This nanobody is modelled against a DUF4911 domain-containing protein from Bacilli, and we follow it through a series of mutants, each built on the best design so far, which we call the current lead. Everything here, structures and outcomes alike, is computed; no assay has measured any of it.

Target sequence: MESMIIPKKETLIYFDKVDSWILSEEITDNGIILVFKKDTPKEISTLLDIIKDKLDFKIKDYSISN
Starting design, the first current lead: QVQLQESGGGLVQPGGSLRLSCAASGSTSSIKIMGWYRQAPGKQREPVAISFSVGIIKYAEPVKGRFTISRDNAQNKVYLQMNSLKPEDTAVYYCWLYGGGGDGESWGQGTQVTVSS

Predicted starting complex, target first:
């Protein structure tokens, strides 16, 4: 394969299942910092932990808003 | 559903420039990823530039520094500015998106780009 910029399966899962729970994103040199909505189900952060190292972008950290 | 329509292809000399446009219509409020793929004669379709809604853009190595993807979210359009074109860039260019109007991906019908001296 010459170039592998095809969106990864895990990135599609992120947009299908996780993205709607995100309140804000901040792009930094070391990755993206996410803030989840206050009422985010625990299974959503668990899912992010499972997939985050396989995304097309790097997640530096995440937190849940007040 | 989302419908995609490309425009801006044509014949250009090496070193020239073209700007491709892709208009998305239909249920566009949930578009998550947009981009451009290309397919040269006898080759597999390959990604060229992908724009993720989180603000991350990726380019295929052969086009870095020459091609620029941009988006107009108000008009649901994506553009591909192609500079310093080479004969190797000759292909049908397809607009692509993910997440619009429902789950999954949508493709345009393609626009021909021919780079020839």
């Amino acid at each position: 394969m010459e170039s592998m910029i095809i969106p990864k399966k895990e990135t599609l899962i992120y947009f299908d299942k996780v993205d709607s729970w995100i309140l804000s994103e901040e792009i930094t040199d070391n990755g993206i910092i996410l803030v989840f909505k206050k009422d985010t189900p625990k299974e959503i952060s668990t899912l992010l932990d499972i997939i985050k190292d396989k995304l097309d972008f790097k997640i530096k950290d995440y937190s849940i808003s007040n | 559903q989302v419908q995609l329509q490309e425009s801006g292809g044509g014949l250009v000399q090496p070193g020239g420039s073209l700007r491709l446009s892709c208009a998305a219509s239909g249920s566009t409020s949930s578009i998550k990823i947009m981009g451009w793929y290309r397919q040269a004669p006898g080759k597999q379709r390959e990604p060229v530039a992908i724009s993720f809604s989180v603000g991350i853009i990726k380019y295929a190595e052969p086009v870095k520094g020459r091609f620029t993807i941009s988006r107009d979210n108000a008009q649901n359009k994506v553009y591909l500015q192609m500079n310093s074109l080479k004969p190797e860039d000759t292909a049908v260019y397809y607009c692509w998106l993910y997440g619009g109007g429902g789950d999954g991906e949508s493709w345009g019908q393609g626009t021909q780009v021919t780079v020839s001296s």

Residues are numbered straight along each chain as shown, not by an antibody scheme. The starting design sits across one helix of the target (T11, L12, F15, D16, D19), a loop on either side (I5, I6 and P7; D56 and F57) and nearby strand residues, including I32. The surface is greasy, with acidic residues set around it.

All three CDRs take part. In CDR1, the binder's K32 lies against the target's F15 and forms a salt bridge with D19, while I33 meets P7 and F15. In CDR2, I50 rests on I5, F52 reaches P7, T11, F15 and D56, V54 touches F15, I32 and F57, and K58 pairs with D56. In CDR3, W96 covers P7 and Y98 contacts L12 and hydrogen-bonds to D16. D103 is less comfortable: its negative charge lies near that of D16. From the framework, P47 adds contact with I5 and I6.

For each mutant, try to answer the question before reading on.

What happens when two CDR2 positions change together, S53A and Y59R?

Prediction: the pair is deleterious, and the current lead stays as it is. S53 only grazes the target's F15, and A53 makes fuller contact with it. Y59, which brushes I5, becomes an R59 with no lasting contact. Meanwhile I50 and K58 both lose their hold on I5. That loss may outweigh the gain at F15, though the pair cannot show which replacement is responsible.

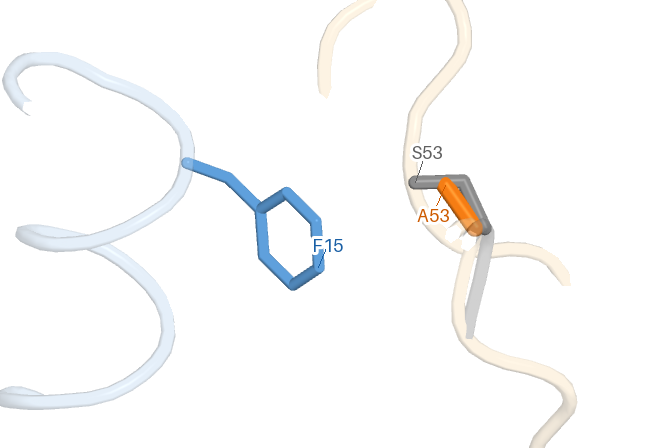
S53A in close-up beside the target's F15, with the old side chain gray, the new one orange and target residues blue. Each close-up shows one of several predicted models, with close polar atoms joined by dashes; a bond that most other predictions lack is treated as absent in the text.

Can aromatic and polar side chains trade places across two loops, with K32Y in CDR1 and Y98N in CDR3?

Prediction: this mutant is strongly deleterious and is not kept. The model finds no dependable placement for either new side chain, so only the old contacts can guide us. K32 pairs its positive charge with D19, and Y98 lies on L12 and hydrogen-bonds to D16. Probably the loss of charge at 32 and of aromatic bulk at 98 both matter, but they are not separated here.

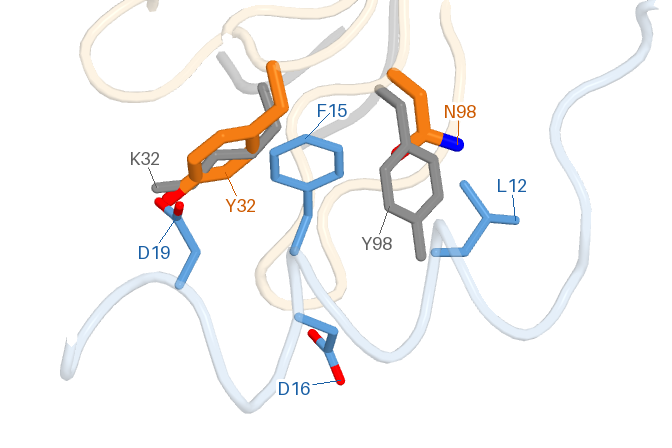
K32Y and Y98N in close-up, with the target's L12, F15, D16 and D19.

What does a large aromatic side chain do at position 55 of CDR2, in G55Y?

Prediction: binding is weaker, so G55 remains. The new Y55 does gain contact with the target's I27, which G55 merely skims. Its neighbor V54, however, loses contact with I32 and F57. A likely reading is that bulk at 55 disturbs the better-placed V54.

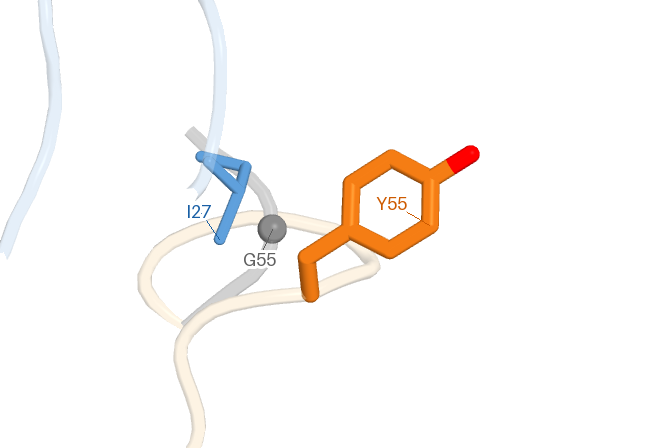
G55Y in close-up, with the target's I27.

Does S30G, a small replacement in CDR1, change anything?

Prediction: the effect is neutral, and the current lead is unchanged. Neither S30 nor G30 has a lasting contact with the target, which fits the flat result.

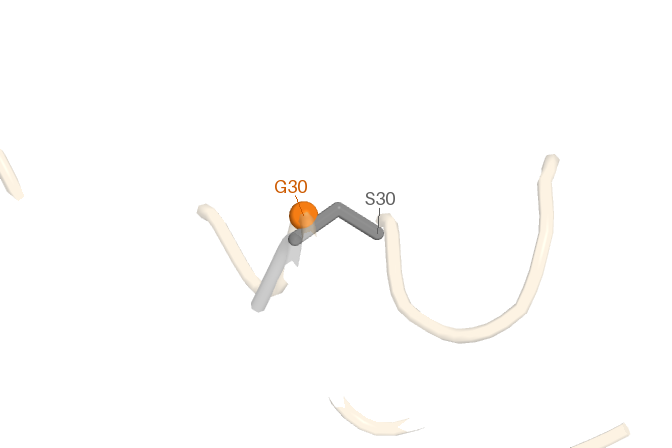
S30G in close-up, where no target residue is close enough to be drawn.

What if position 55 receives a long, positively charged side chain instead, as G55R?

Prediction: the effect is negative, and G55 stays. R55 reaches I27, just as Y55 does, but the whole pose shifts. K32 gives up its salt bridge with D19 for a hydrogen bond to the backbone of F15. I56 gains I32, while I50 loses I5 and V54 loses I32. Since both large side chains tried here cost V54 its contact with I32, size looks like the shared problem.

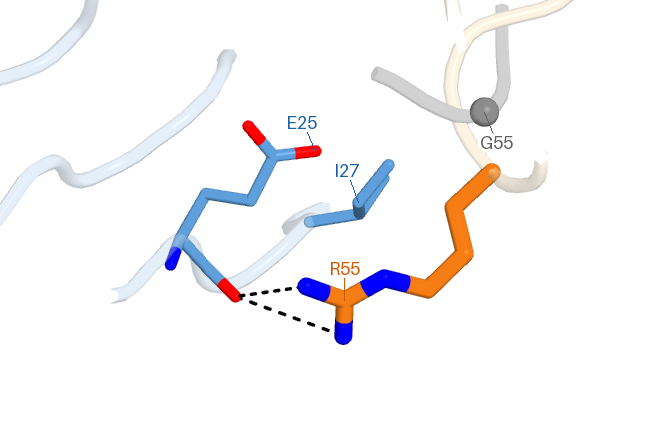
G55R in close-up, with the target's E25 and I27.

How does CDR2 respond when one aromatic leaves and another arrives, through F52Q and I56W?

Prediction: this pair is highly deleterious, and neither replacement is carried forward. Again the new side chains have no trustworthy placement. F52 spans P7, T11, F15 and D56 in the current lead, whereas I56 only skims I27, I32 and F57. Putting a polar side chain where F52 meets a greasy surface is a plausible cause, but I56W could contribute too.

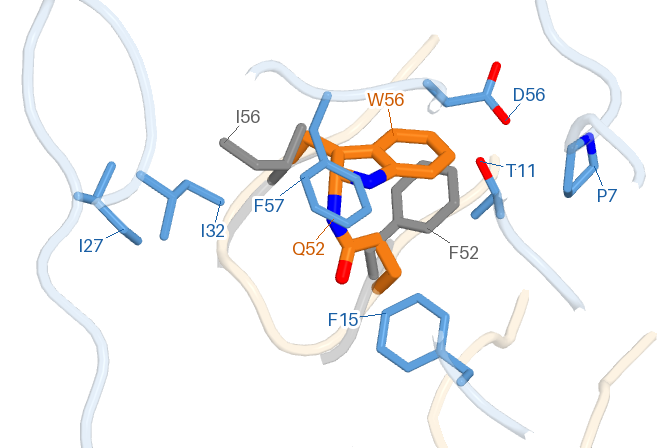
F52Q and I56W in close-up, with the target's P7, T11, F15, I27, I32, D56 and F57.

What do two aliphatic replacements in CDR2, S53V and I56L, do together?

Prediction: the pair is beneficial, and both replacements enter the current lead. V53 settles against F15, which S53 hardly reaches. L56 now lies against D56, in place of I56's light touches on I27, I32 and F57. K58 loses a hydrogen bond to the backbone of D56, yet keeps its salt bridge. Greasy contact between V53 and F15 may help, although S53A also gained F15 in a weaker mutant, so that contact alone guarantees nothing.

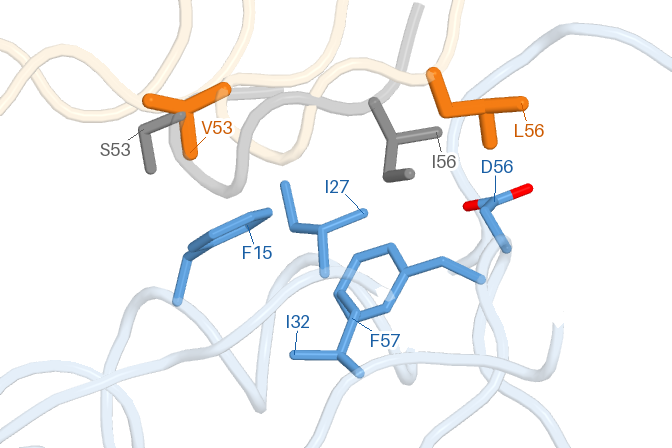
S53V and I56L in close-up, with the target's F15, I27, I32, D56 and F57.

In CDR1, can K32H and I33L stand in for the original neighbors?

Prediction: predicted binding is weaker, and K32 and I33 stay. L33 keeps the contacts of I33 with P7 and F15, and I50 even gains P7. H32, by contrast, only grazes F15 and D19, and the salt bridge is gone. The weaker charge pairing at 32 is the likelier cause, though the replacements were made together.

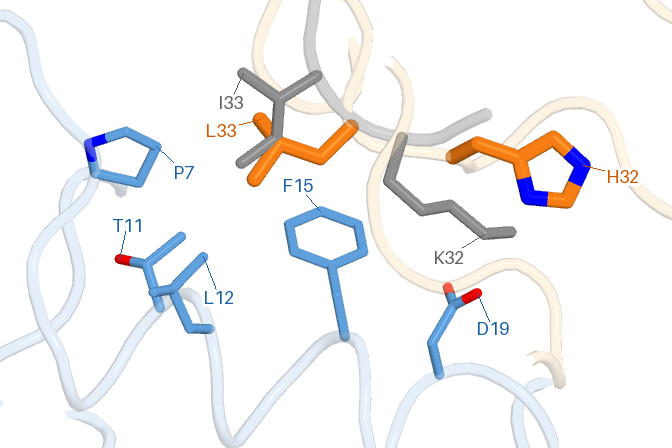
K32H and I33L in close-up, with the target's P7, T11, L12, F15 and D19.

Y98 sits in CDR3 opposite L12 and D16; what does Y98K do?

Prediction: it comes out neutral, so Y98 is retained. K98 still lies on L12 and swaps the hydrogen bond to D16 for a salt bridge. The backbones of G101 and G102 gain hydrogen bonds with F15 and D16, while P47 loses contact with S3. One kind of polar link to D16 seems to replace the other with little net change.

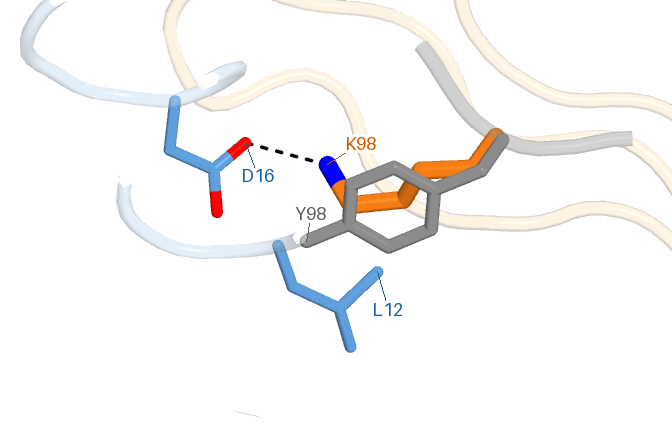
Y98K in close-up, with the target's L12 and D16.

What does a positive charge do one position later in CDR3, in G99K?

Prediction: the effect is positive, and K99 joins the current lead. G99 has no lasting contact, and K99 only brushes D16. The backbone of G101 now hydrogen-bonds with the backbone of F15, and that of G102 with D16. Those same bonds appear in the neutral Y98K mutant, so they don't fully explain the gain. A positive charge near acidic D16 is a reasonable further cause.

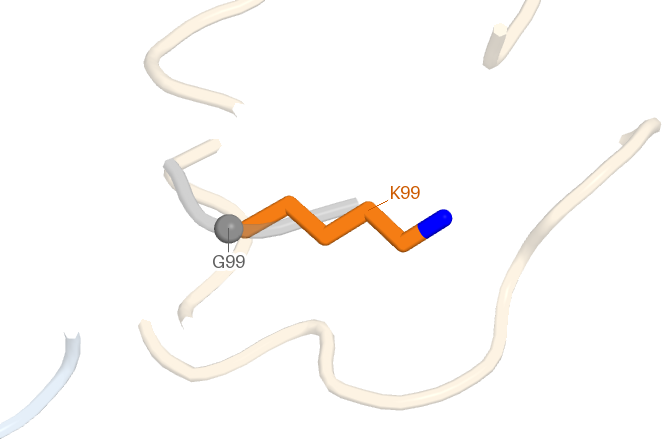
G99K in close-up, where no target residue is close enough to be drawn.

What follows from shrinking V54 in CDR2 while enlarging G101 in CDR3, as V54S and G101I?

Prediction: strongly deleterious; both original residues stay. V54 covers I32 and F57, whereas the smaller, polar S54 only skims E25, I27 and I32. I101 exchanges its backbone pairing with F15 for a backbone hydrogen bond to D16. F52 gains F15, L56 moves from D56 to F57, and K58 regains its bond to the backbone of D56, but these do not rescue the mutant. Lost greasy contact at 54 is one probable cause, still tangled with the change at 101.

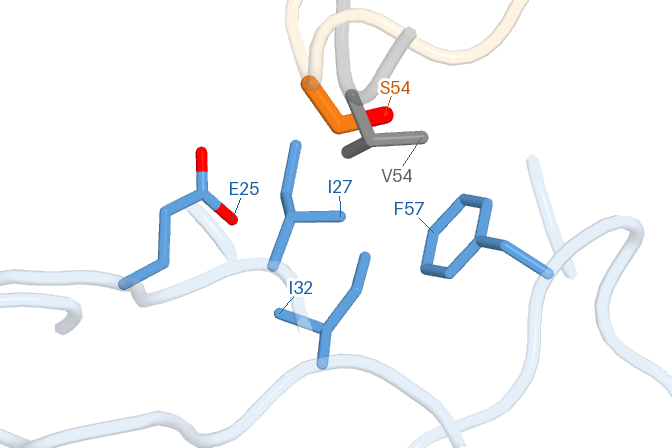
V54S in close-up, with the target's E25, I27, I32 and F57.

What does a branched side chain do at position 101 on its own, in G101V?

Prediction: the replacement is deleterious, and G101 is kept. V101 loses the backbone pairing with F15 and forms a backbone hydrogen bond to D16, while G102 loses its own bond there. Both I and V break the F15 pairing, so a bulky side chain at this spot probably pushes the loop's backbone out of place.

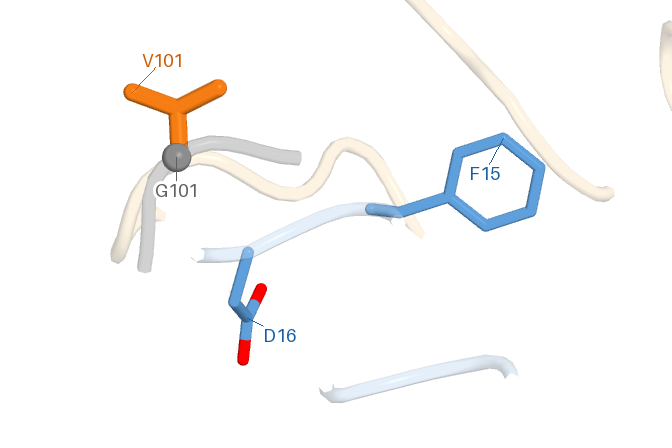
G101V in close-up, with the target's F15 and D16.

Can a polar side chain serve at position 50 of CDR2, as I50T?

Prediction: predicted binding is far weaker, and I50 stays. T50 makes a hydrogen bond to the backbone of I5, but the greasy contact of I50 with I5 disappears. With only one replacement made, the cost clearly belongs to position 50. The likely reason is that one hydrogen bond does not repay the lost greasy contact.

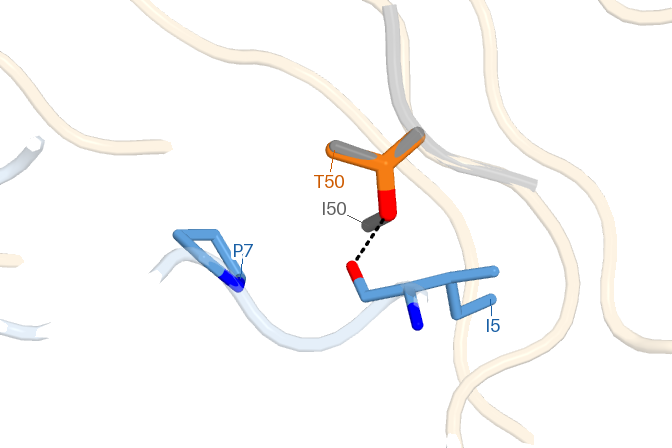
I50T in close-up, with the target's I5 and P7.

What if Y enters both CDR2 and CDR3, through K58Y and G102Y?

Prediction: the double mutant is severely deleterious and is dropped. Y58 leaves I5 and D56, ending the salt bridge, and rests on I6. Y102 makes no lasting contact, and the backbone bond from 102 to D16 is lost. The pose shifts too: I33 loses P7, and both P47 and I50 lose I5. New links, such as the hydrogen bond from Y37 to the backbone of I6, do not compensate. Losing the positive charge opposite D56 probably hurts, but its share is unknown.

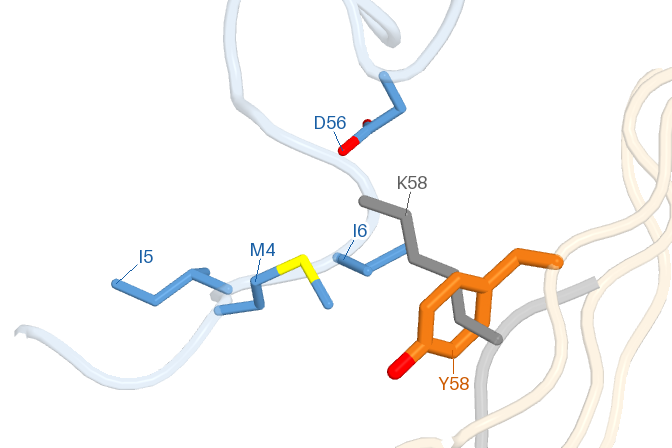
K58Y in close-up, with the target's M4, I5, I6 and D56.

What is the effect of trimming L56 in CDR2 and removing a charge from CDR3, with L56T and D103G?

Prediction: the pair is beneficial, and T56 and G103 both become part of the current lead. T56 touches D56 and F57 only lightly, less than L56 does on D56, and position 103 has no lasting contact before or after. I50 gains P7. The contacts explain little of this, but removing a negative charge from the side of the binder near D16 may help.

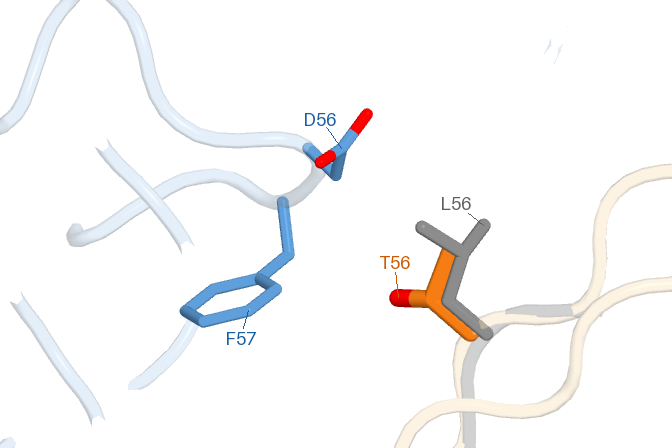
L56T in close-up, with the target's D56 and F57.

Does Y fare differently at position 32 in this newer background, when K32Y is joined by G102S?

Prediction: the mutant is far weaker in predicted binding, and K32 and G102 remain. Y32 looks well placed, touching F15 and D19 and hydrogen-bonding to D19, but it cannot form the salt bridge. S102 loses the backbone bond to D16, G101 loses its pairing with F15, and I50 loses P7. The missing positive charge is a probable factor, alongside whatever G102S costs.

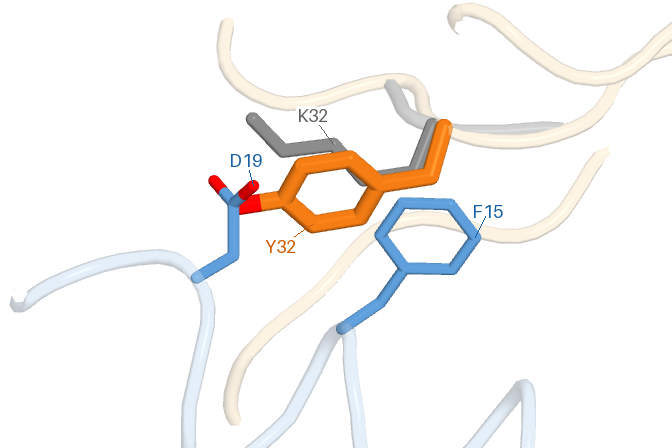
K32Y in close-up, with the target's F15 and D19.

Finally, how does the glycine-rich stretch of CDR3 take G100L and G102D?

Prediction: the effect is strongly negative, and neither replacement is kept. L100 gains firm contact with F15, which G100 only brushes. D102 has no lasting contact, and its backbone bond to D16 is gone. G101 also loses its pairing with F15, Y98 loses contact with D16, and K58 ends up near the like-charged K8. One greasy contact probably cannot pay for a disrupted loop, though the pair leaves the blame shared.

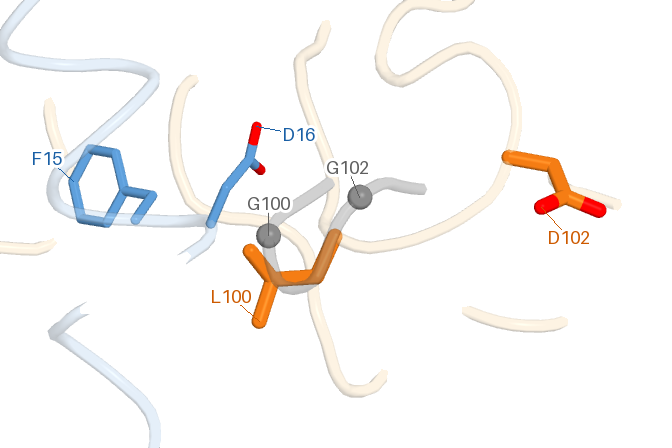
G100L and G102D in close-up, with the target's F15 and D16.

The overall best design is therefore the lead carrying S53V, I56T (reached by way of L56), G99K and D103G. It is predicted to bind far more strongly than the starting design, with a confidently modelled interface.

Final design: QVQLQESGGGLVQPGGSLRLSCAASGSTSSIKIMGWYRQAPGKQREPVAISFVVGTIKYAEPVKGRFTISRDNAQNKVYLQMNSLKPEDTAVYYCWLYKGGGGGESWGQGTQVTVSS

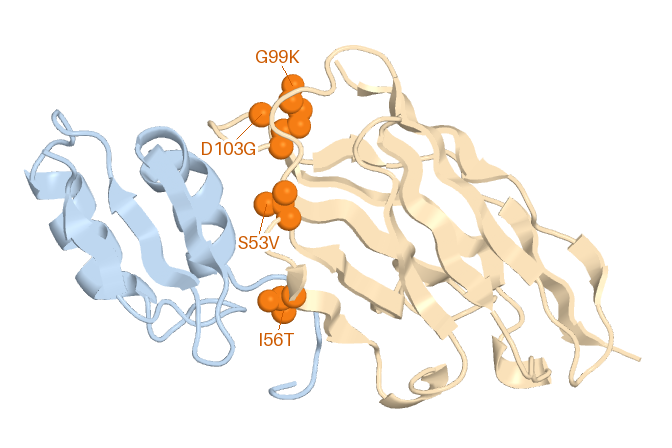
The whole final complex, with the target pale blue, the binder pale orange and the side chains that differ from the start shown as orange spheres.

What does this target want from a binder? The predictions favor greasy side chains over its greasy patches. I50 against I5 and P7 has the clearest support, because I50T was tested alone. F52 over P7 and T11, and V54 over I32 and F57, appear to matter as well, but their polar replacements were tested only in pairs. V53 against F15 belongs to a favorable pair, so its own share is uncertain.

The predictions also favor positive charge facing the acidic residues: K32 toward D19, K58 toward D56, and K99 near D16. Only K99 was tested alone; every replacement of K32 or K58 came with a partner. At position 98, Y and K both seem able to serve L12 and D16.

Finally, they favor leaving certain glycines alone. Large side chains at 55 weaken predicted binding even while gaining contact, and V at 101 costs the backbone pairing with F15. G102 probably deserves the same care, since Y, S and D there all lose the backbone bond to D16, though always in company. Avoid polar replacements at the greasy center, and be wary of negative charge near D16. Above all, judge a new contact by what its neighbors give up for it.